# Mutating a minibinder against a DUF4123 domain-containing protein

The target is a DUF4123 domain-containing protein from Enterobacteriaceae.

Target sequence: MSQSFRIAVQQLLSSTNISLYGLVDGLQYERFTGKELIKEKNAVVPLFDRYPDSRIAFAGPWLVDMQRRMNFSEQLVALEIFCPSVSWITTSVNLDQLVKHLQQFMNIILPEGETALLRFQDPRVQPRLGTILDEEQHSELTGITTGWVSLVNNQVYSLREKEFI

Starting binder: MVEIFEIDDGEYNGIFSENFLEIMIENDEDKKLIIQFLKKILQKMINSSSSSPSAIKKVLSYIRKLSDDDDDDEEVEELEEALR

Modelled complex:
Amino acid sequence: MSQSFRIAVQQLLSSTNISLYGLVDGLQYERFTGKELIKEKNAVVPLFDRYPDSRIAFAGPWLVDMQRRMNFSEQLVALEIFCPSVSWITTSVNLDQLVKHLQQFMNIILPEGETALLRFQDPRVQPRLGTILDEEQHSELTGITTGWVSLVNNQVYSLREKEFI
Amino acid sequence: MVEIFEIDDGEYNGIFSENFLEIMIENDEDKKLIIQFLKKILQKMINSSSSSPSAIKKVLSYIRKLSDDDDDDEEVEELEEALR
Repeated sequence: MSQSFRIAVQQLLSSTNISLYGLVDGLQYERFTGKELIKEKNAVVPLFDRYPDSRIAFAGPWLVDMQRRMNFSEQLVALEIFCPSVSWITTSVNLDQLVKHLQQFMNIILPEGETALLRFQDPRVQPRLGTILDEEQHSELTGITTGWVSLVNNQVYSLREKEFI
Repeated sequence: MVEIFEIDDGEYNGIFSENFLEIMIENDEDKKLIIQFLKKILQKMINSSSSSPSAIKKVLSYIRKLSDDDDDDEEVEELEEALR
């Protein structure tokens, strides 16, 4: 398994009320597998769930319950090793709550006043978030989680700690 | 593929292939982590009113297989008794 997944499972095992989710770049998943992610209630869900963005949901951010869909573990670890495309989130909240929380952060207002789409499902973006977001914004984004890790340049990045580990 | 396990009870689903073993388990420490991961899933399945006894037994069987001859796993024995 990847070092990021190893750490995520260790975090999952550290508490009884924690779940493990994969945050997946849907475009990279489709390129790697030749198939689009398909919505499964309570298990595999897109963050782009409302018109008009739902028309491109396949290529946006997805959340996968790694315990309810055990077969995704090998696919997503293989994808993660192939390209920066997967993050592992541990949290005490359920999938529906995590979806609603992350949806609040898809669009941010830049210091110049412009609105930008925040592609936090792309692990390459995550180290930049530590410099773009102030401490309050970062705490709000990550505060729902107990862990948020990914592979960036074959190194594990922790979004919560804003550092490579 | 050498072996395929399918677990499908609607709520908890999984397919375990030779690729799963190759990708997920590189050493004994990885094997221990995967066993613990599956045990945690199994506990959630047992606590769920919607999971079938046959699906639970399949996951438990796979855990037993991954554990080799480590028959002193008290956690697995307790789970097996809970299913009787």

All structures and outcomes here are computed predictions, not experimental measurements.

## I15V and E26D

With I15V and E26D, predicted binding is essentially unchanged. Either side chain at binder position 15 only grazes the target's N71 and E74. The shorter aspartate at 26 loses the salt bridge to the target's R6, which suggests that this bridge is dispensable here. The starting design remains the reference.

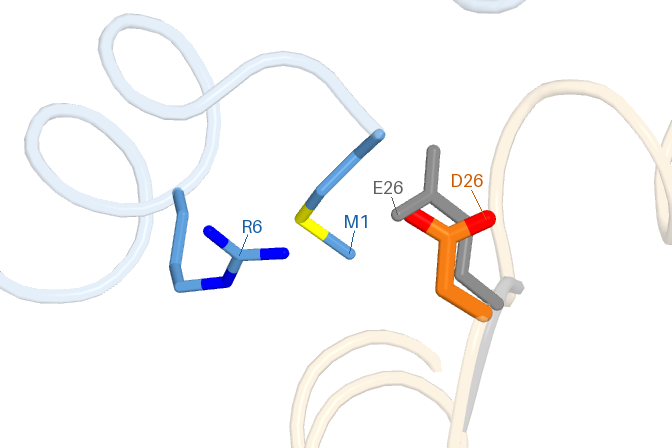
E26D near the target's M1 and R6, with the old side chain gray, the new one orange and target residues blue. In every panel, a dashed line is a polar contact in that particular model; the text follows the consensus of the predictions, so the two can differ.

## I7L, E11Q and M24D

Predicted binding is much weaker with I7L, E11Q and M24D. In the binder's first helix, M24 lies against the target's M1, F5, S73, E74 and V77. Aspartate, short and charged, is a poor match for this largely nonpolar patch and gives up almost all that contact. The binder's Q11 loses the salt bridge to the target's R68, and L7 makes no lasting contact.

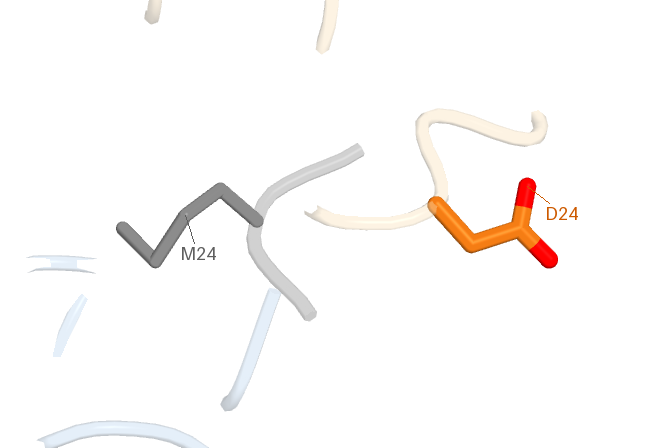
M24D, with the old binder overlaid on the new pose and no target residue near enough to draw.

## M24S, I34W and F37M

M24S, I34W and F37M also make predicted binding much weaker. Serine trades the binder methionine's broad contact for hydrogen bonds to the target's E74. In the second helix, W34 reaches the target's F5, M70 and S73, while M37 keeps target L12 but loses Q67. The binder's N13 loses its backbone hydrogen bonds to target R68 and M70, so the repacking may disturb the neighboring loop.

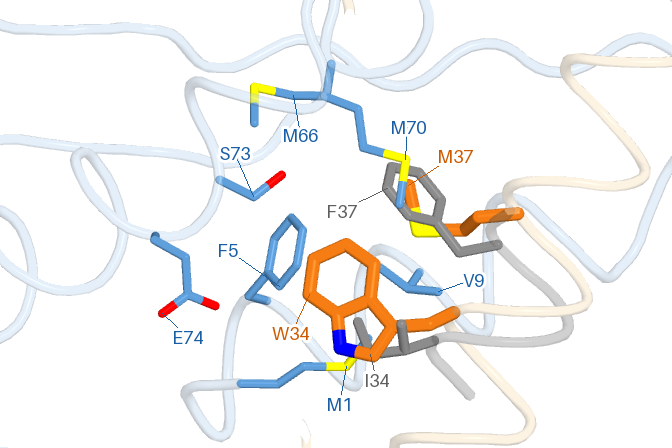
F37M and I34W among the target's M1, F5, V9, M66, M70, S73 and E74.

## S17N, Q36I and I41Q

For S17N, Q36I and I41Q, predicted binding is far weaker, and no reliable complex emerges. In the reference, the binder's S17 hydrogen-bonds to target E74, Q36 touches target L13, and I41 rests on target Q67 and M70. Without a dependable structure, the loss cannot be traced to any one site.

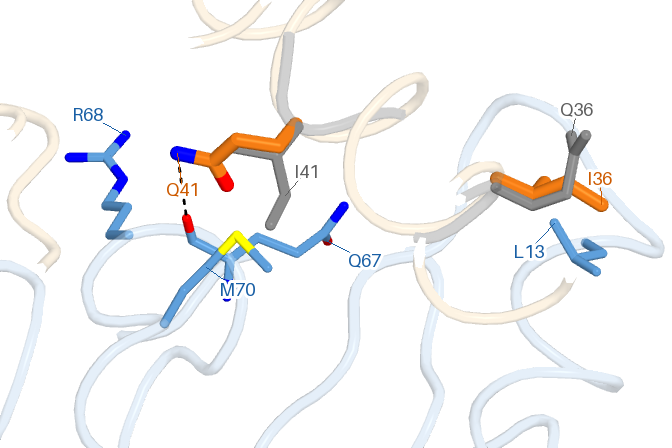
I41Q and Q36I with the target's L13, Q67, R68 and M70.

## M24Y, L33I and Q36W

The candidate carrying M24Y, L33I and Q36W has much weaker predicted binding and an uncertain placement. Two mutations put large rings at the interface. The third alters the branching of the binder's L33, which fits against the target's M1, R6, V9 and Q10. A mismatch in shape is plausible but unconfirmed.

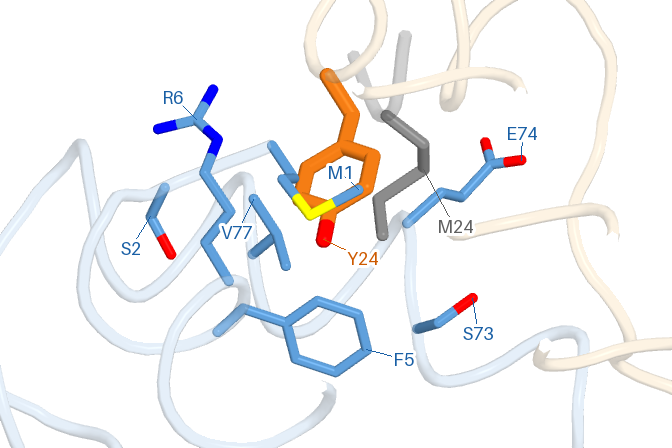
M24Y overlaid on the reference pose, near the target's M1, F5, S73, E74 and V77.

## N13R and I41T

Predicted binding is stronger with N13R and I41T. In the binder's loop, arginine keeps the backbone hydrogen bonds to target R68 and M70 and adds a salt bridge to target E40, although it lies near the target's positive R69. Threonine, branched like isoleucine, preserves contact with target Q67 and M70 while adding a hydrogen bond to Q67. Either addition could explain the gain. This candidate becomes the reference.

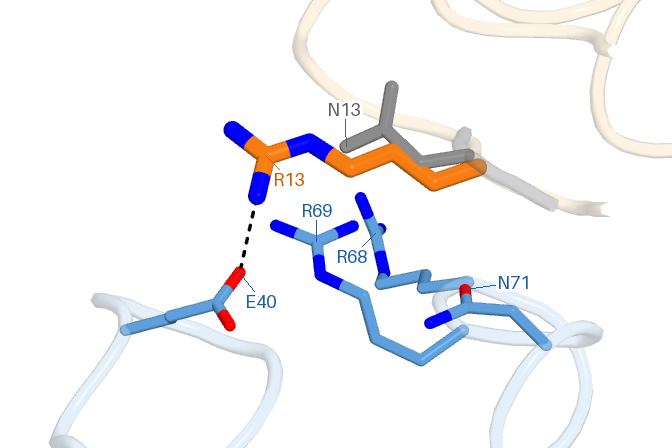
N13R beside the target's E40, R68, R69 and N71.

## E11D, I25D and L33W

Adding E11D, I25D and L33W leaves predicted binding much weaker. The binder's D11 keeps the glutamate's interactions, and position 25 has little contact to lose. W33 shifts from the target's M1 and V9 toward Q10, and several backbone hydrogen bonds disappear elsewhere. The bulky ring is a likely cause, though it is not tested alone.

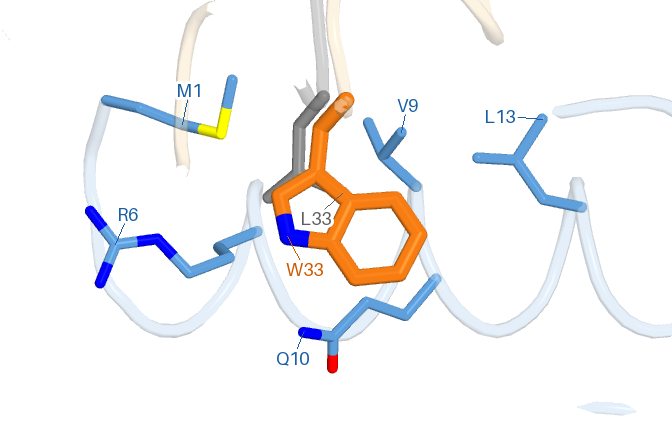
L33W against the target's M1, R6, V9, Q10 and L13.

## E11L, N19M and L33E

Together, E11L, N19M and L33E give far weaker predicted binding, with no trustworthy arrangement of the chains. Leucine at binder position 11 cannot form the salt bridge to target R68, and glutamate at 33 puts charge where leucine covers target M1 and V9. Both may contribute. The binder's N19 only skims target E74 in the reference.

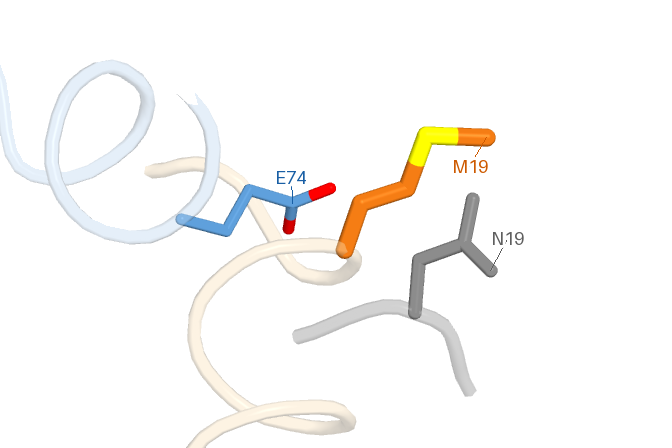
N19M overlaid on the reference pose, near the target's E74.

## F20Y and L38Q

Predicted binding becomes much weaker with F20Y and L38Q, and the complex cannot be modelled with confidence. In the reference, the binder's F20 contacts target E74, while L38 scarcely reaches target M70. Both mutations add polarity, perhaps unsettling the binder's helices, but the contacts leave the cause open.

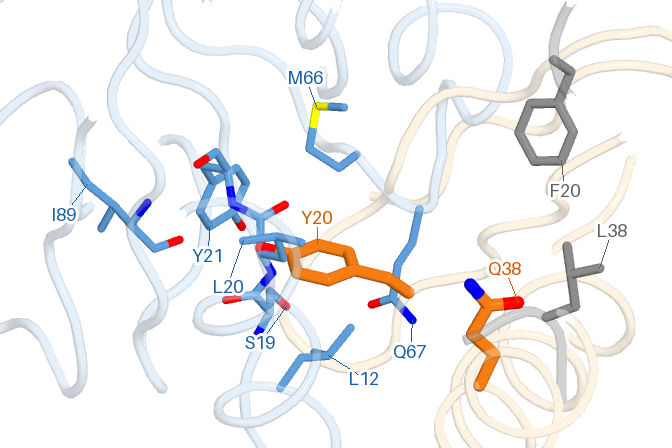
F20Y and L38Q overlaid on the reference pose, with target residues including L12, Y21, M66 and Q67.

## M24V and K40Y

M24V and K40Y yield weaker predicted binding. The smaller valine no longer reaches the target's F5 or V77. Tyrosine in the second helix still lies along target L12 and L13, and hydrogen-bonds to the target backbone at S15, N17 and I18. These bonds apparently do not offset the losses, which include the salt bridge from binder E26 to target R6.

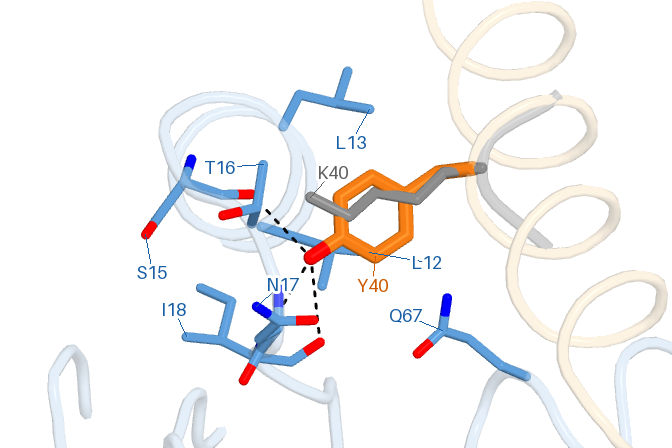
K40Y alongside the target's L12, L13, S15, N17 and I18.

## E11P and M24Q

Predicted binding is weaker for E11P and M24Q too. Proline has neither a charge nor a backbone NH, and binder position 11 loses both its salt bridge to target R68 and its hydrogen bond to target R69. The binder's Q24 hydrogen-bonds to the backbone of target S73 but leaves F5. Either loss may matter.

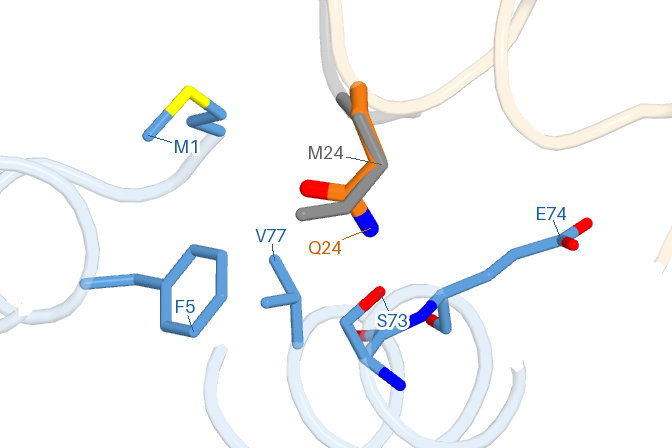
M24Q with the target's M1, F5, S73, E74 and V77.

## I15V, N19K and S67A

The combination of I15V, N19K and S67A has stronger predicted binding. The binder's V15 meets target M70, where isoleucine touches N71. Its loop also rearranges: G10 gains a backbone hydrogen bond to target R68, G14 replaces R13 in pairing with target M70, and E11 loses its salt bridge.

Neither K19 nor A67 of the binder holds a steady contact, although alanine may stabilize the third helix. I15V brought no gain alongside E26D, so it cannot take sole credit. All three mutations carry forward into the new reference.

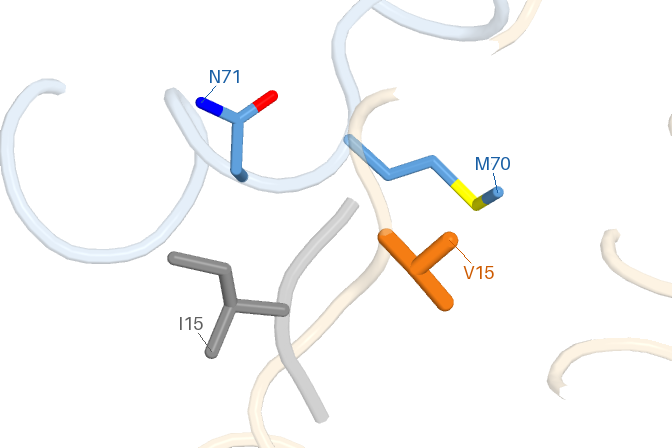
I15V near the target's M70 and N71, with the old binder overlaid on the new pose.

## I23K, K44R and S54K

With I23K, K44R and S54K, predicted binding is weaker. The binder's R44 gains a salt bridge to target D65, but loses lysine's hydrogen bond to the backbone of target I18 and approaches the positive R68. Binder K23 gains contacts with target M1 and E74, while K54 makes none. The loop's new contacts through G10, G14 and V15 vanish, which may outweigh the additions.

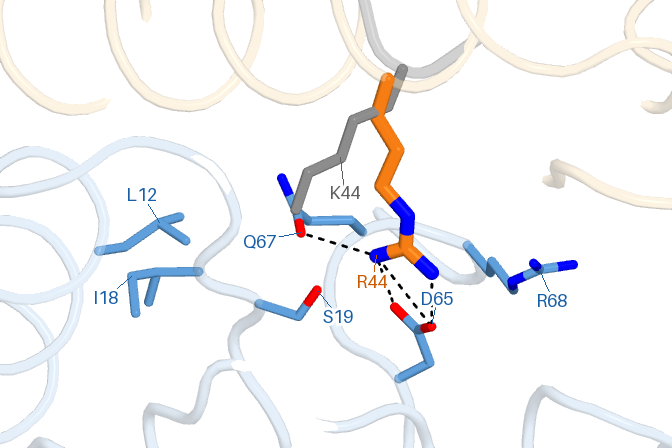
K44R near the target's I18, D65, Q67 and R68.

## M24F, Q36E and S50E

The result of M24F, Q36E and S50E is weaker predicted binding. Phenylalanine extends the binder's reach from target M1 to F5 and V77. Binder E36 still touches target L13, and E50 stays off the interface. These local contacts do not explain the decline, but the binder's G10, G14 and V15 again lose their hold.

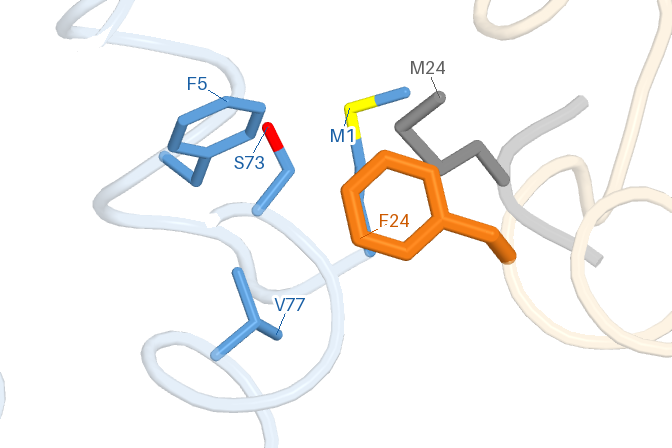
M24F beside the target's M1, F5, S73 and V77.

## M24F and I35K

Pairing M24F with I35K likewise gives weaker predicted binding. The ring now touches the target's M1, F5, S73, E74 and V77, while binder position 35 has no steady contact before or after. The same loop contacts disappear. Phenylalanine, common to both candidates, may gain local contact at the expense of the overall fit.

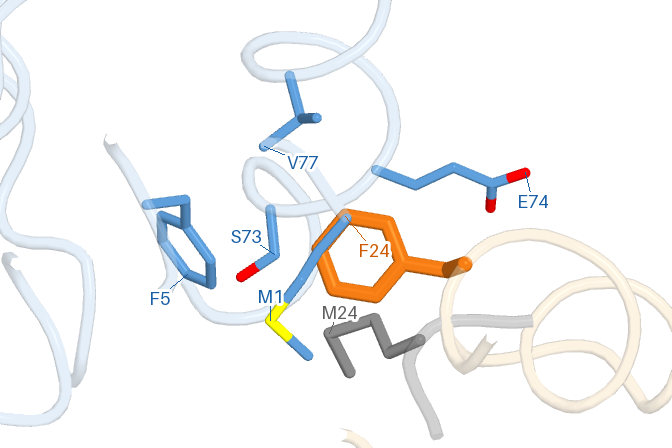
M24F among the target's M1, F5, S73, E74 and V77.

## What the target wants from a binder

The best design carries N13R, I15V, N19K, I41T and S67A, and its predicted binding is stronger than the starting design's.

Final binder: MVEIFEIDDGEYRGVFSEKFLEIMIENDEDKKLIIQFLKKTLQKMINSSSSSPSAIKKVLSYIRKLADDDDDDEEVEELEEALR

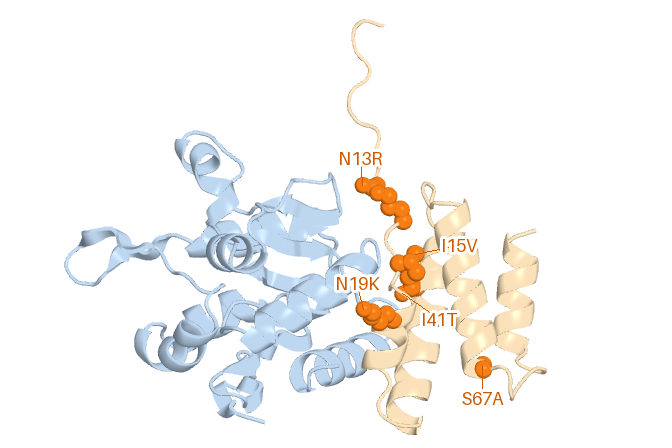
The final complex, with the target pale blue, the binder pale orange and the mutated side chains as orange spheres.

The predictions favor a binder loop, spanning positions 10 to 16, whose backbone hydrogen-bonds to the target's R68, R69 and M70. Within it, arginine at 13 reaches target E40, and the nonpolar V15 and F16 cover target M70.

In the first helix, the predictions favor keeping F20 against the target's S73, E74 and V77, and a flexible, nonpolar methionine at 24 beside target M1. The second helix offers the hydrophobic L33 and F37 to the target's V9, L12 and L13. It also supplies hydrogen bonds, from K40 and K44 to the target backbone and from the small, polar T41 to target Q67.

Replacements at binder positions 24 and 33 are best avoided, since every candidate containing one has weaker predicted binding, whether the new side chain is charged, branched or aromatic. Because mutations always come in groups here, these preferences are inferences. An extra contact or salt bridge is no assurance of a gain, especially when the loop loses its fit.